# Editing a minibinder against 6-carboxy-5,6,7,8-tetrahydropterin synthase

The target is 6-carboxy-5,6,7,8-tetrahydropterin synthase from Planctomycetota.

Target sequence: MEAGSGKIWFRQGQSHNSRVWFNILSAVFRLTINSSFSAAHSLVIRGVAEPVHGHDWQVEAVVRGAKLDSDGLLCDFHELEQTLAEIIDPFQTADLNSATAFEGLNPSAEVVASYIAQKLSLSLPSGVDLESLSVTEAPGCKATWSPS

Starting binder sequence: MSIPDEIRRDEDGNVIVSPHAVHERGGKTRSLFAEFQFAPGVPDAEAIAAAVDEFLAFFEAFLRHAERRDNQ

Structure prediction before any mutation:
């Protein structure tokens, strides 16, 4: 991906010792935010519905870009956090099997992560990409979406 | 803010420095990372100093924005 790369030049220092100014060839900045929701789900495996289980789901979103805005920020992270909260709000204290987002789907951790990632990606400003979206449904049970 | 124990190099010999910082407030955790690439001839110490300066500007802007919003 060459579009995320840019050159950032440091001002050359004056030095009688033949000191060379440094060229930053490229920079990548990343920001990670977190959120959570409490929801239940039941998975259908080989045609059989498993018992309904409730979890406290942890969500981690990583965004990246090559440039900072005029305020020195990668993006407005309060707005990013608000958007994530709005995406997951329908899942709060819900049965995911009844959620419109998962109609016709088995709402596994992987499916949940993919849904959140797709919705969040649509909201990102130009030059900022979603690098990964992870949901953890229980300790050691983490699913991570990435764009490729 | 932390810097890896050693600087790494890519296949072209470019110097890579990857600083990071964690911000925790009000039950929220935010992590900031950067990766800076320098030409092969840049001495390690100077690459580190430049990366730290650039990352510190990024982190300080983040902190100012966080402090302003959290106080309103």
């Amino acid at each position: 991906m060459e579009a995320g790369s840019g050159k950032i030049w440091f001002r050359q220092g004056q030095s009688h010792n033949s000191r060379v100014w440094f060229n930053i060839l490229s920079a990548v900045f990343r920001l990670t935010i977190n959120s959570s929701f409490s929801a239940a789900h039941s998975l259908v495996i080989r045609g059989v519905a498993e018992p309904v289980h409730g979890h406290d789901w942890q969500v981690e979103a990583v965004v990246r870009g090559a440039k900072l805005d005029s305020d020195g920020l990668l993006c407005d992270f309060h707005e990013l956090e608000q958007t994530l909260a709005e995406i997951i709000d329908p899942f709060q204290t819900a049965d995911l099997n009844s959620a419109t987002a998962f109609e016709g789907l088995n709402p596994s951790a992987e499916v949940v992560a993919s849904y959140i990632a797709q919705k969040l990606s649509l909201s990102l400003p130009s030059g900022v990409d979603l690098e990964s979206l992870s949901v953890t449904e229980a300790p050691g049970c983490k699913a991570t979406w990435s764009p490729s | 803010m932390s810097i890896p124990d050693e600087i790494r190099r890519d296949e072209d010999g470019n110097v890579i420095v990857s600083p990071h910082a964690v911000h925790e407030r009000g039950g929220k955790t935010r992590s900031l990372f950067a990766e800076f690439q320098f030409a092969p001839g840049v001495p390690d110490a100077e690459a580190i100093a430049a990366a730290v300066d650039e990352f510190l500007a990024f982190f300080e802007a983040f902190l100012r924005h966080a402090e302003r919003r959290d106080n309103q």

All structures and binding changes here are computed predictions, not measurements.

## L32I and Q37G

May I ask whether L32I with Q37G is bad news for predicted binding?

Result: Yes, it's bad news. Both edits lie in the binder's strand 4, which pairs with a target strand. L32 rests against target L31, whereas isoleucine only grazes it. Glycine keeps Q37's backbone hydrogen bonds to target L25 and S26 but loses its side-chain contacts with both. The starting design remains the parent sequence.

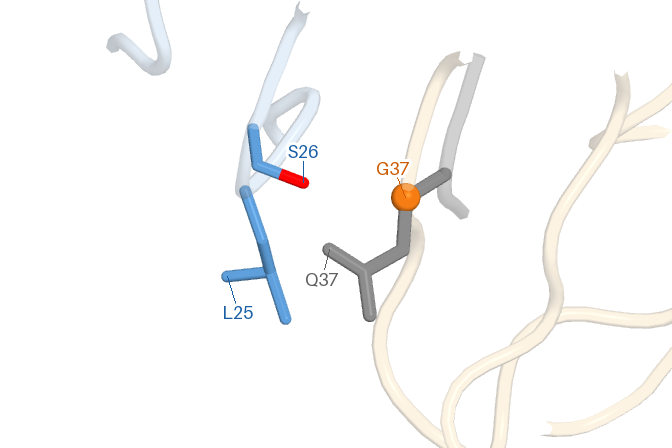
Q37G beside target L25 and S26, with the old side chain gray, the new one orange and target residues blue. Only one of the repeated predictions is pictured each time, with dashes for its possible hydrogen bonds; a bond that most other predictions lack is treated as absent in the text.

## L32E and Q37Y

Would L32E with Q37Y make the binder better in the prediction?

Result: Probably not; it looks far worse. The variant cannot be placed reliably on the target, so its contacts are unknown. A charge beside hydrophobic target L31 may be costly, as may a bulky ring near target L25 and S26. Neither edit is kept.

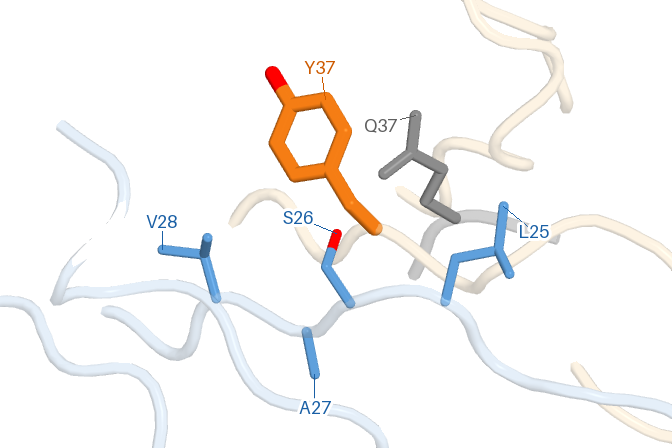
Q37Y near target L25 to V28, with the variant laid onto the parent's pose.

## R30D and L32M

Statement: R30D with L32M would impair predicted recognition of the target. True?

Result: True, and severely. In strand 4, binder R30 lies against target F77 and forms a salt bridge with target E81. Aspartate puts a negative charge beside that glutamate, a likely repulsion, while methionine only brushes target L31. Binder R25 picks up the bridge to E81, but binder R69 loses its own to target D76. Both edits are dropped.

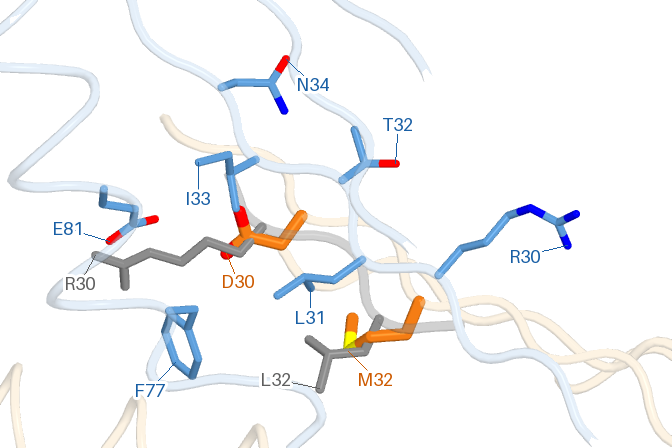
R30D and L32M with target R30 to N34, F77 and E81.

## F36M and A50S

Briefly: F36M with A50S, and predicted binding?

Result: The pair impairs it. From strand 4, binder F36 covers target I24, A27 and F29. Methionine reaches only A27, suggesting that this hydrophobic patch needs a broad ring. In the binder's helix, A50S gives up a marginal contact with target F10. The parent sequence stands.

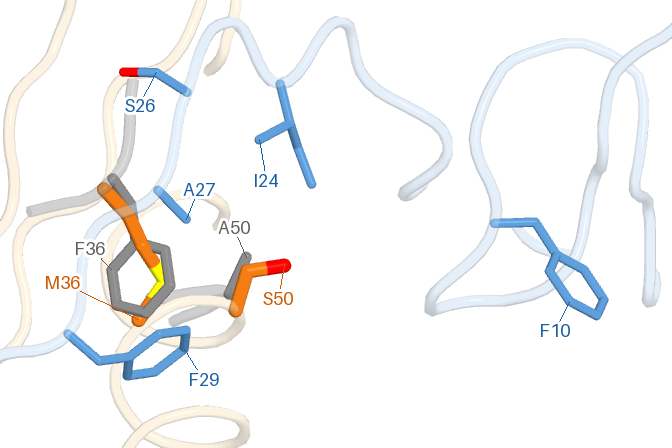
F36M and A50S with target F10, I24, A27 and F29.

## P43W and E46P

Is P43W with E46P bad news for predicted binding?

Result: Yes, very bad news. In the parent sequence, loop residue P43 has no lasting target contact, and helix residue E46 leans on target F22. No dependable placement emerges for the variant. Moving a proline from loop to helix may disturb the binder's own shape. The edits are discarded.

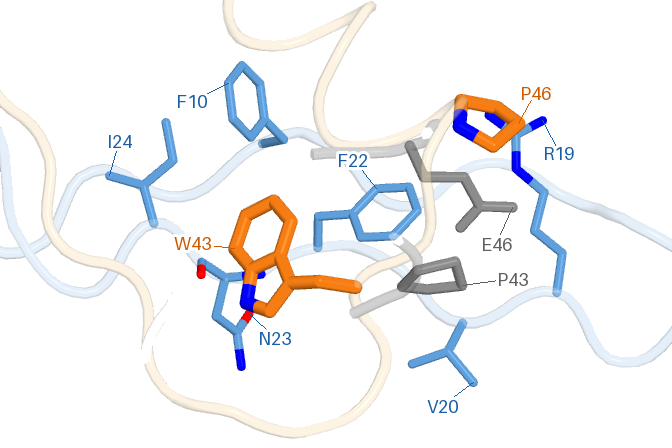
P43W and E46P near target F10, V20 and F22, with the variant laid onto the parent's pose.

## R30Q and S31D

Would R30Q with S31D be expected to make the binder better?

Result: Probably not; it looks worse. Glutamine hydrogen-bonds to target E81 but lacks arginine's salt bridge and its contact with target F77. Next along the strand, aspartate keeps the backbone pairing with target T32 and adds contacts there. The binder also shifts, so the cause may not be purely local. Neither edit stays.

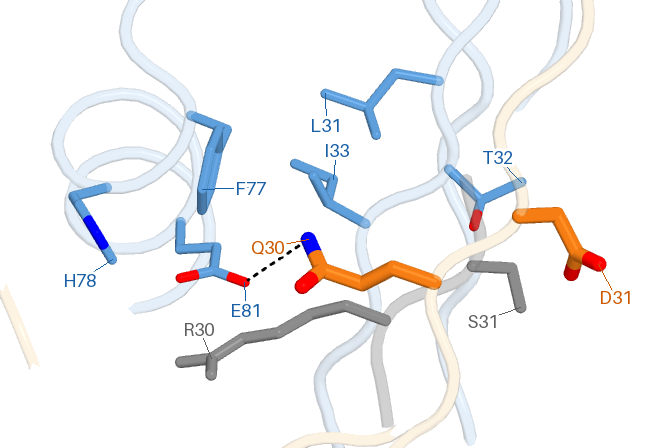
R30Q and S31D with target T32, F77 and E81.

## L32I and F38L

Statement: L32I with F38L would impair predicted recognition. True?

Result: True, and by a large margin. Isoleucine again makes only faint contact with target L31. Further along strand 4, leucine retains F38's contact with target I24 and adds target F22, while binder A39 gains a backbone bond to target N23. These contacts do not readily explain so large a drop. The parent sequence is unchanged.

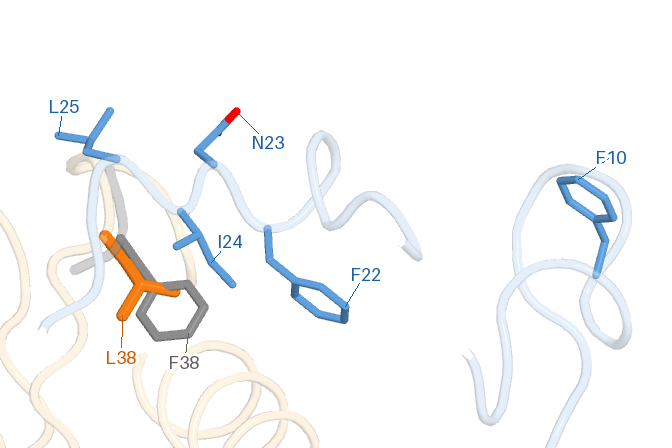
F38L with target F22, N23 and I24.

## R30L and F36L

Briefly: R30L with F36L, and predicted binding?

Result: The pair greatly impairs it. The binder adopts a different pose. Its L30 meets target L31 instead of F77 and E81, and its L36 meets target F22 instead of I24, A27 and F29. Losing two likely anchors at once may let the strand settle elsewhere. The variant is set aside.

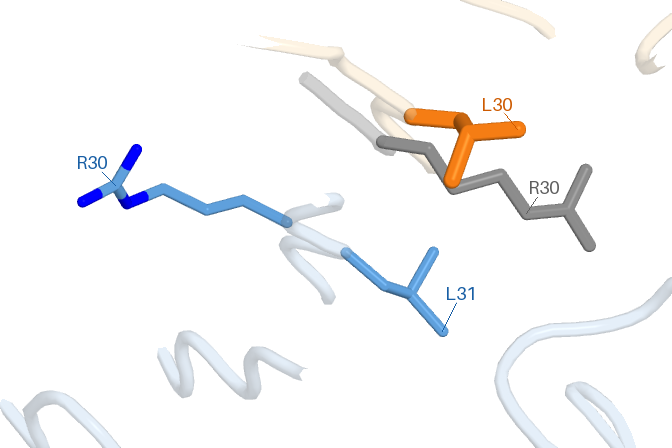
R30L near target R30 and L31, with the parent binder laid onto the new pose.

## F38Y and F58L

May I ask whether F38Y with F58L is bad news for predicted binding?

Result: Yes, very bad news. Tyrosine still touches target I24. From the binder's helix, F58 spans target F29, L68 and L74, and the smaller leucine loses L74. An underfilled hydrophobic patch is a plausible cause, though tyrosine's added hydroxyl could also contribute. Neither edit is retained.

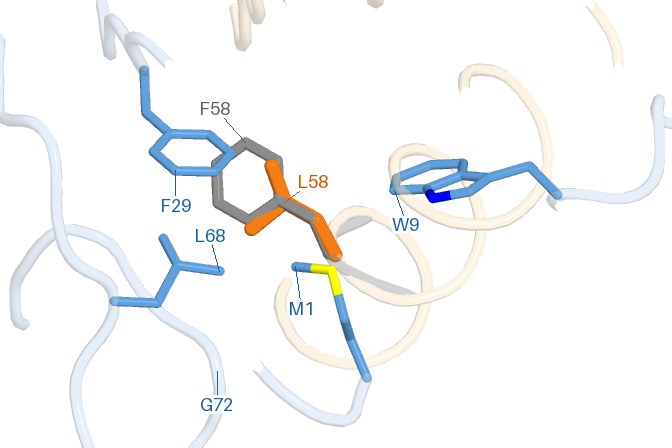
F58L near target F29, L68 and G72, with the parent binder laid onto the new pose.

## V42A and A50L

Would V42A with A50L make the binder better in the prediction?

Result: Probably not; it looks about unchanged. In the binder's loop, alanine still reaches target F22 as valine did. In the helix, leucine firms up a faint contact with target F10. This region may tolerate different hydrophobic sizes, or the edits may offset each other. The parent sequence stays.

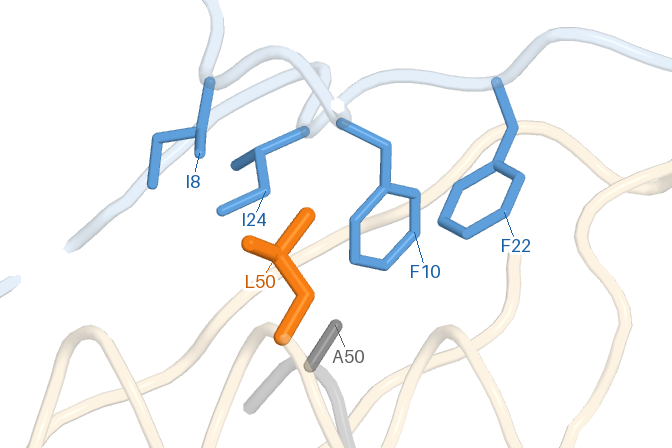
A50L with target I8, F10, F22 and I24.

## R30Y and Q37T

Statement: R30Y with Q37T would impair predicted recognition. True?

Result: Not true; recognition is predicted to improve. Tyrosine trades arginine's salt bridge for a hydrogen bond to target E81 and nestles against target I33, F77 and E81. A ring with a polar tip seems suited to this partly hydrophobic, partly acidic site. Threonine, which favors strands, preserves Q37's contacts with target L25 and S26.

Elsewhere, binder A50, F62 and H65 gain contacts with target F22, L31 and H78, respectively, while binder R69 loses its bridge to target D76. Neither edit can be credited alone. This variant becomes the parent sequence.

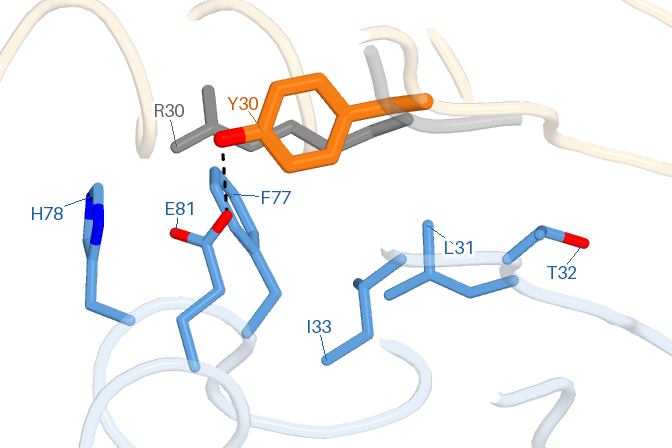
R30Y with target I33, F77 and E81.

## F33E and D53A

Briefly: F33E with D53A, and predicted binding?

Result: The pair improves it. In strand 4, glutamate keeps the backbone bond to target R30 but loses phenylalanine's contact with that residue. Helix position 53 has no steady target partner before or after. The contacts do not explain the gain, though a negative charge near the target's arginine, or alanine's preference for helices, might help. Both edits join R30Y and Q37T in the parent sequence.

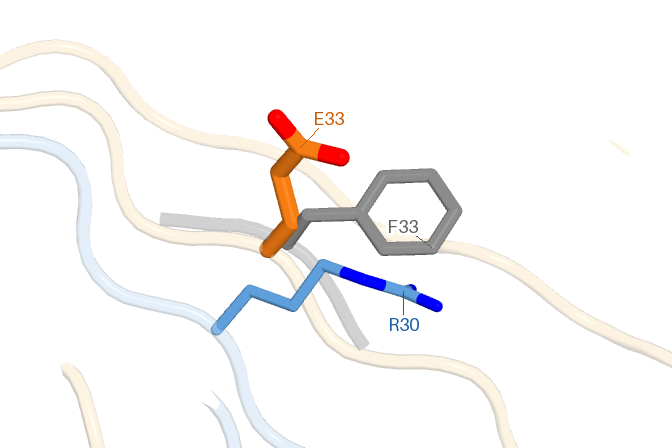
F33E beside target R30.

## S31Y and H65R

Is S31Y with H65R bad news for predicted binding?

Result: No, neither good nor bad. Tyrosine keeps the strand pairing with target T32 and also lies against it. In the helix, arginine preserves H65's contacts with target L73, F77 and H78, and turns a hydrogen bond to target D76 into a salt bridge. The additions bring no clear gain and are not kept.

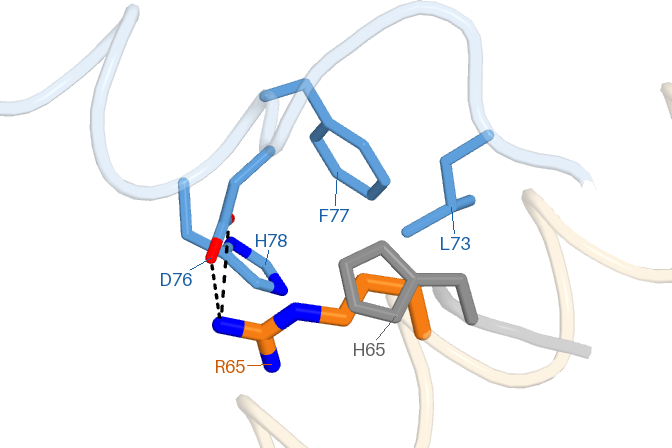
H65R with target L73, D76, F77 and H78.

## F58Y and H65R

Would F58Y with H65R be expected to make the binder better?

Result: Probably not; it looks much the same. Tyrosine holds all of F58's contacts with target F29, L68 and L74, and adds a hydrogen bond to the backbone of target R30. Arginine again bridges to target D76. Given the earlier leucine variant, keeping a ring at 58 may be what matters. The parent sequence stands.

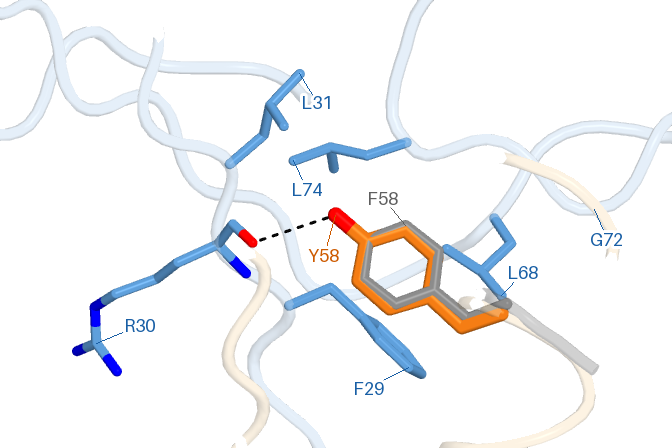
F58Y with target F29, R30, L68 and L74.

## N14H and R69Y

Statement: N14H with R69Y would impair predicted recognition. True?

Result: Not true; predicted recognition stays about steady. In binder strand 2, either residue at 14 only skims target L25. In the helix, tyrosine touches and hydrogen-bonds to target H78 as R69 does, so charge seems dispensable here. Binder T37 loses its side-chain contacts and binder H65 a backbone bond, with little net effect. Neither edit is adopted.

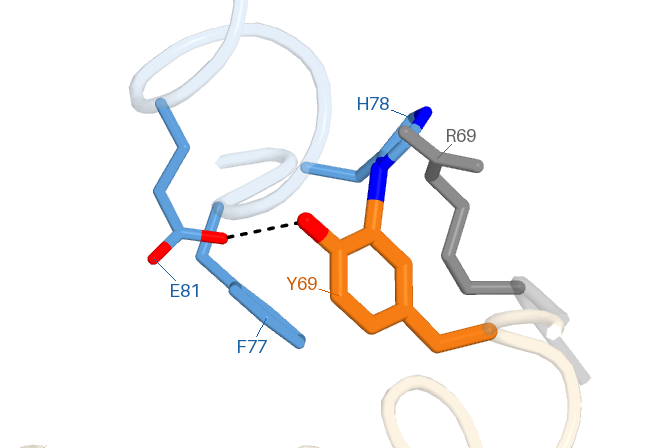
R69Y with target F77, H78 and E81.

## E35M and A61I

Briefly: E35M with A61I, and predicted binding?

Result: The pair impairs it. Methionine keeps the strand's backbone bond to target V28 and adds side-chain contact. In the helix, isoleucine touches target L73 as well as alanine's partner, G72. The added contacts do not explain the decline; crowding against the target loop or the lost negative charge may contribute. Both edits are dropped.

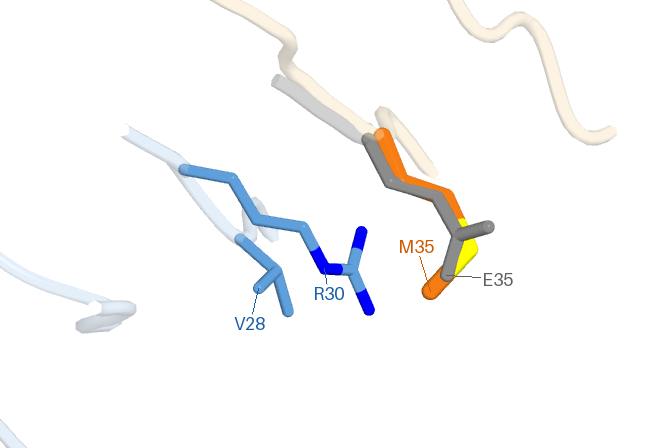
E35M with target V28 and R30.

## Y30N and F38L

May I ask whether Y30N with F38L is bad news for predicted binding?

Result: Yes, it's bad news. Asparagine hydrogen-bonds to target E81 and the backbone of target T32, but gives up tyrosine's contacts with target I33 and F77. Binder R25 now reaches target F77 and E81, and leucine at 38 still meets target I24. Hydrogen bonds at 30 apparently cannot replace the ring, although F38L may share the cost. Neither edit is kept.

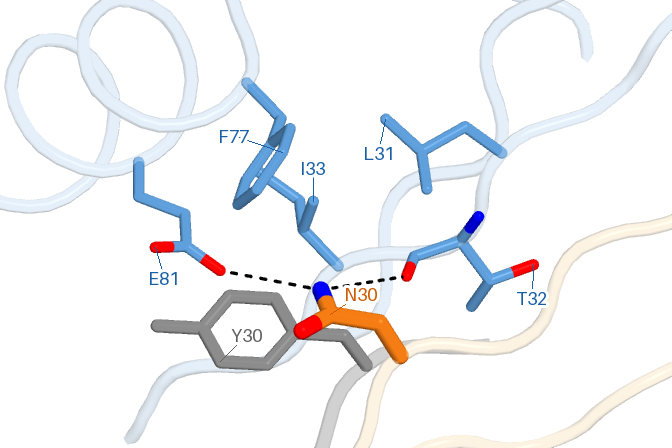
Y30N with target T32, I33, F77 and E81.

## The final design

The best design carries R30Y, F33E, Q37T and D53A. It is predicted to bind better than the starting design, and its interface is modelled with confidence.

Final sequence: MSIPDEIRRDEDGNVIVSPHAVHERGGKTYSLEAEFTFAPGVPDAEAIAAAVAEFLAFFEAFLRHAERRDNQ

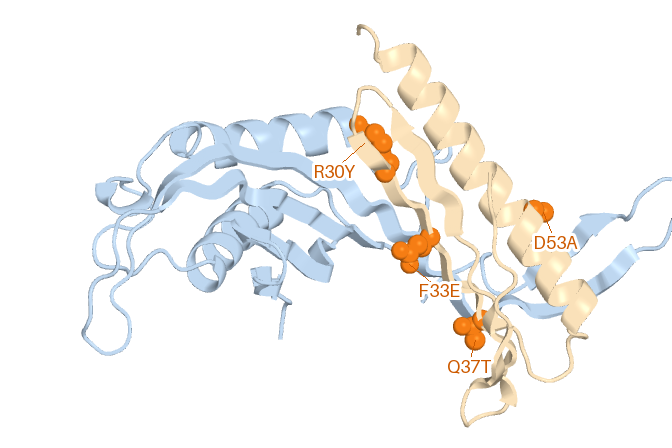
The final complex, with the target pale blue, the binder pale orange and side chains that differ from the start as orange spheres.

## What this target wants

Every variant combines two edits, so preferences at single positions are inferences. The predictions favor a binder strand, residues 29 to 37, whose backbone hydrogen-bonds along target L25 to N34. On it they favor tyrosine at 30 for target I33, F77 and E81, leucine at 32 for target L31, and phenylalanines at 36 and 38 for the hydrophobic surface around target I24. Glutamate at 33 and threonine at 37 belong to the improved variants.

On the binder's helix, the predictions favor an aromatic ring at 58 for target F29, L68 and L74, with F62 and A66 against target F77 and alanine retained at 61. Near target D76 and H78, histidine or arginine serves at 65, and arginine or tyrosine at 69.

The predictions argue against an acid facing target E81, replacing L32, shrinking the rings at 30, 36, 38 or 58, and the pairing of tryptophan at 43 with proline at 46. Extra contacts alone are no reliable sign of better predicted binding.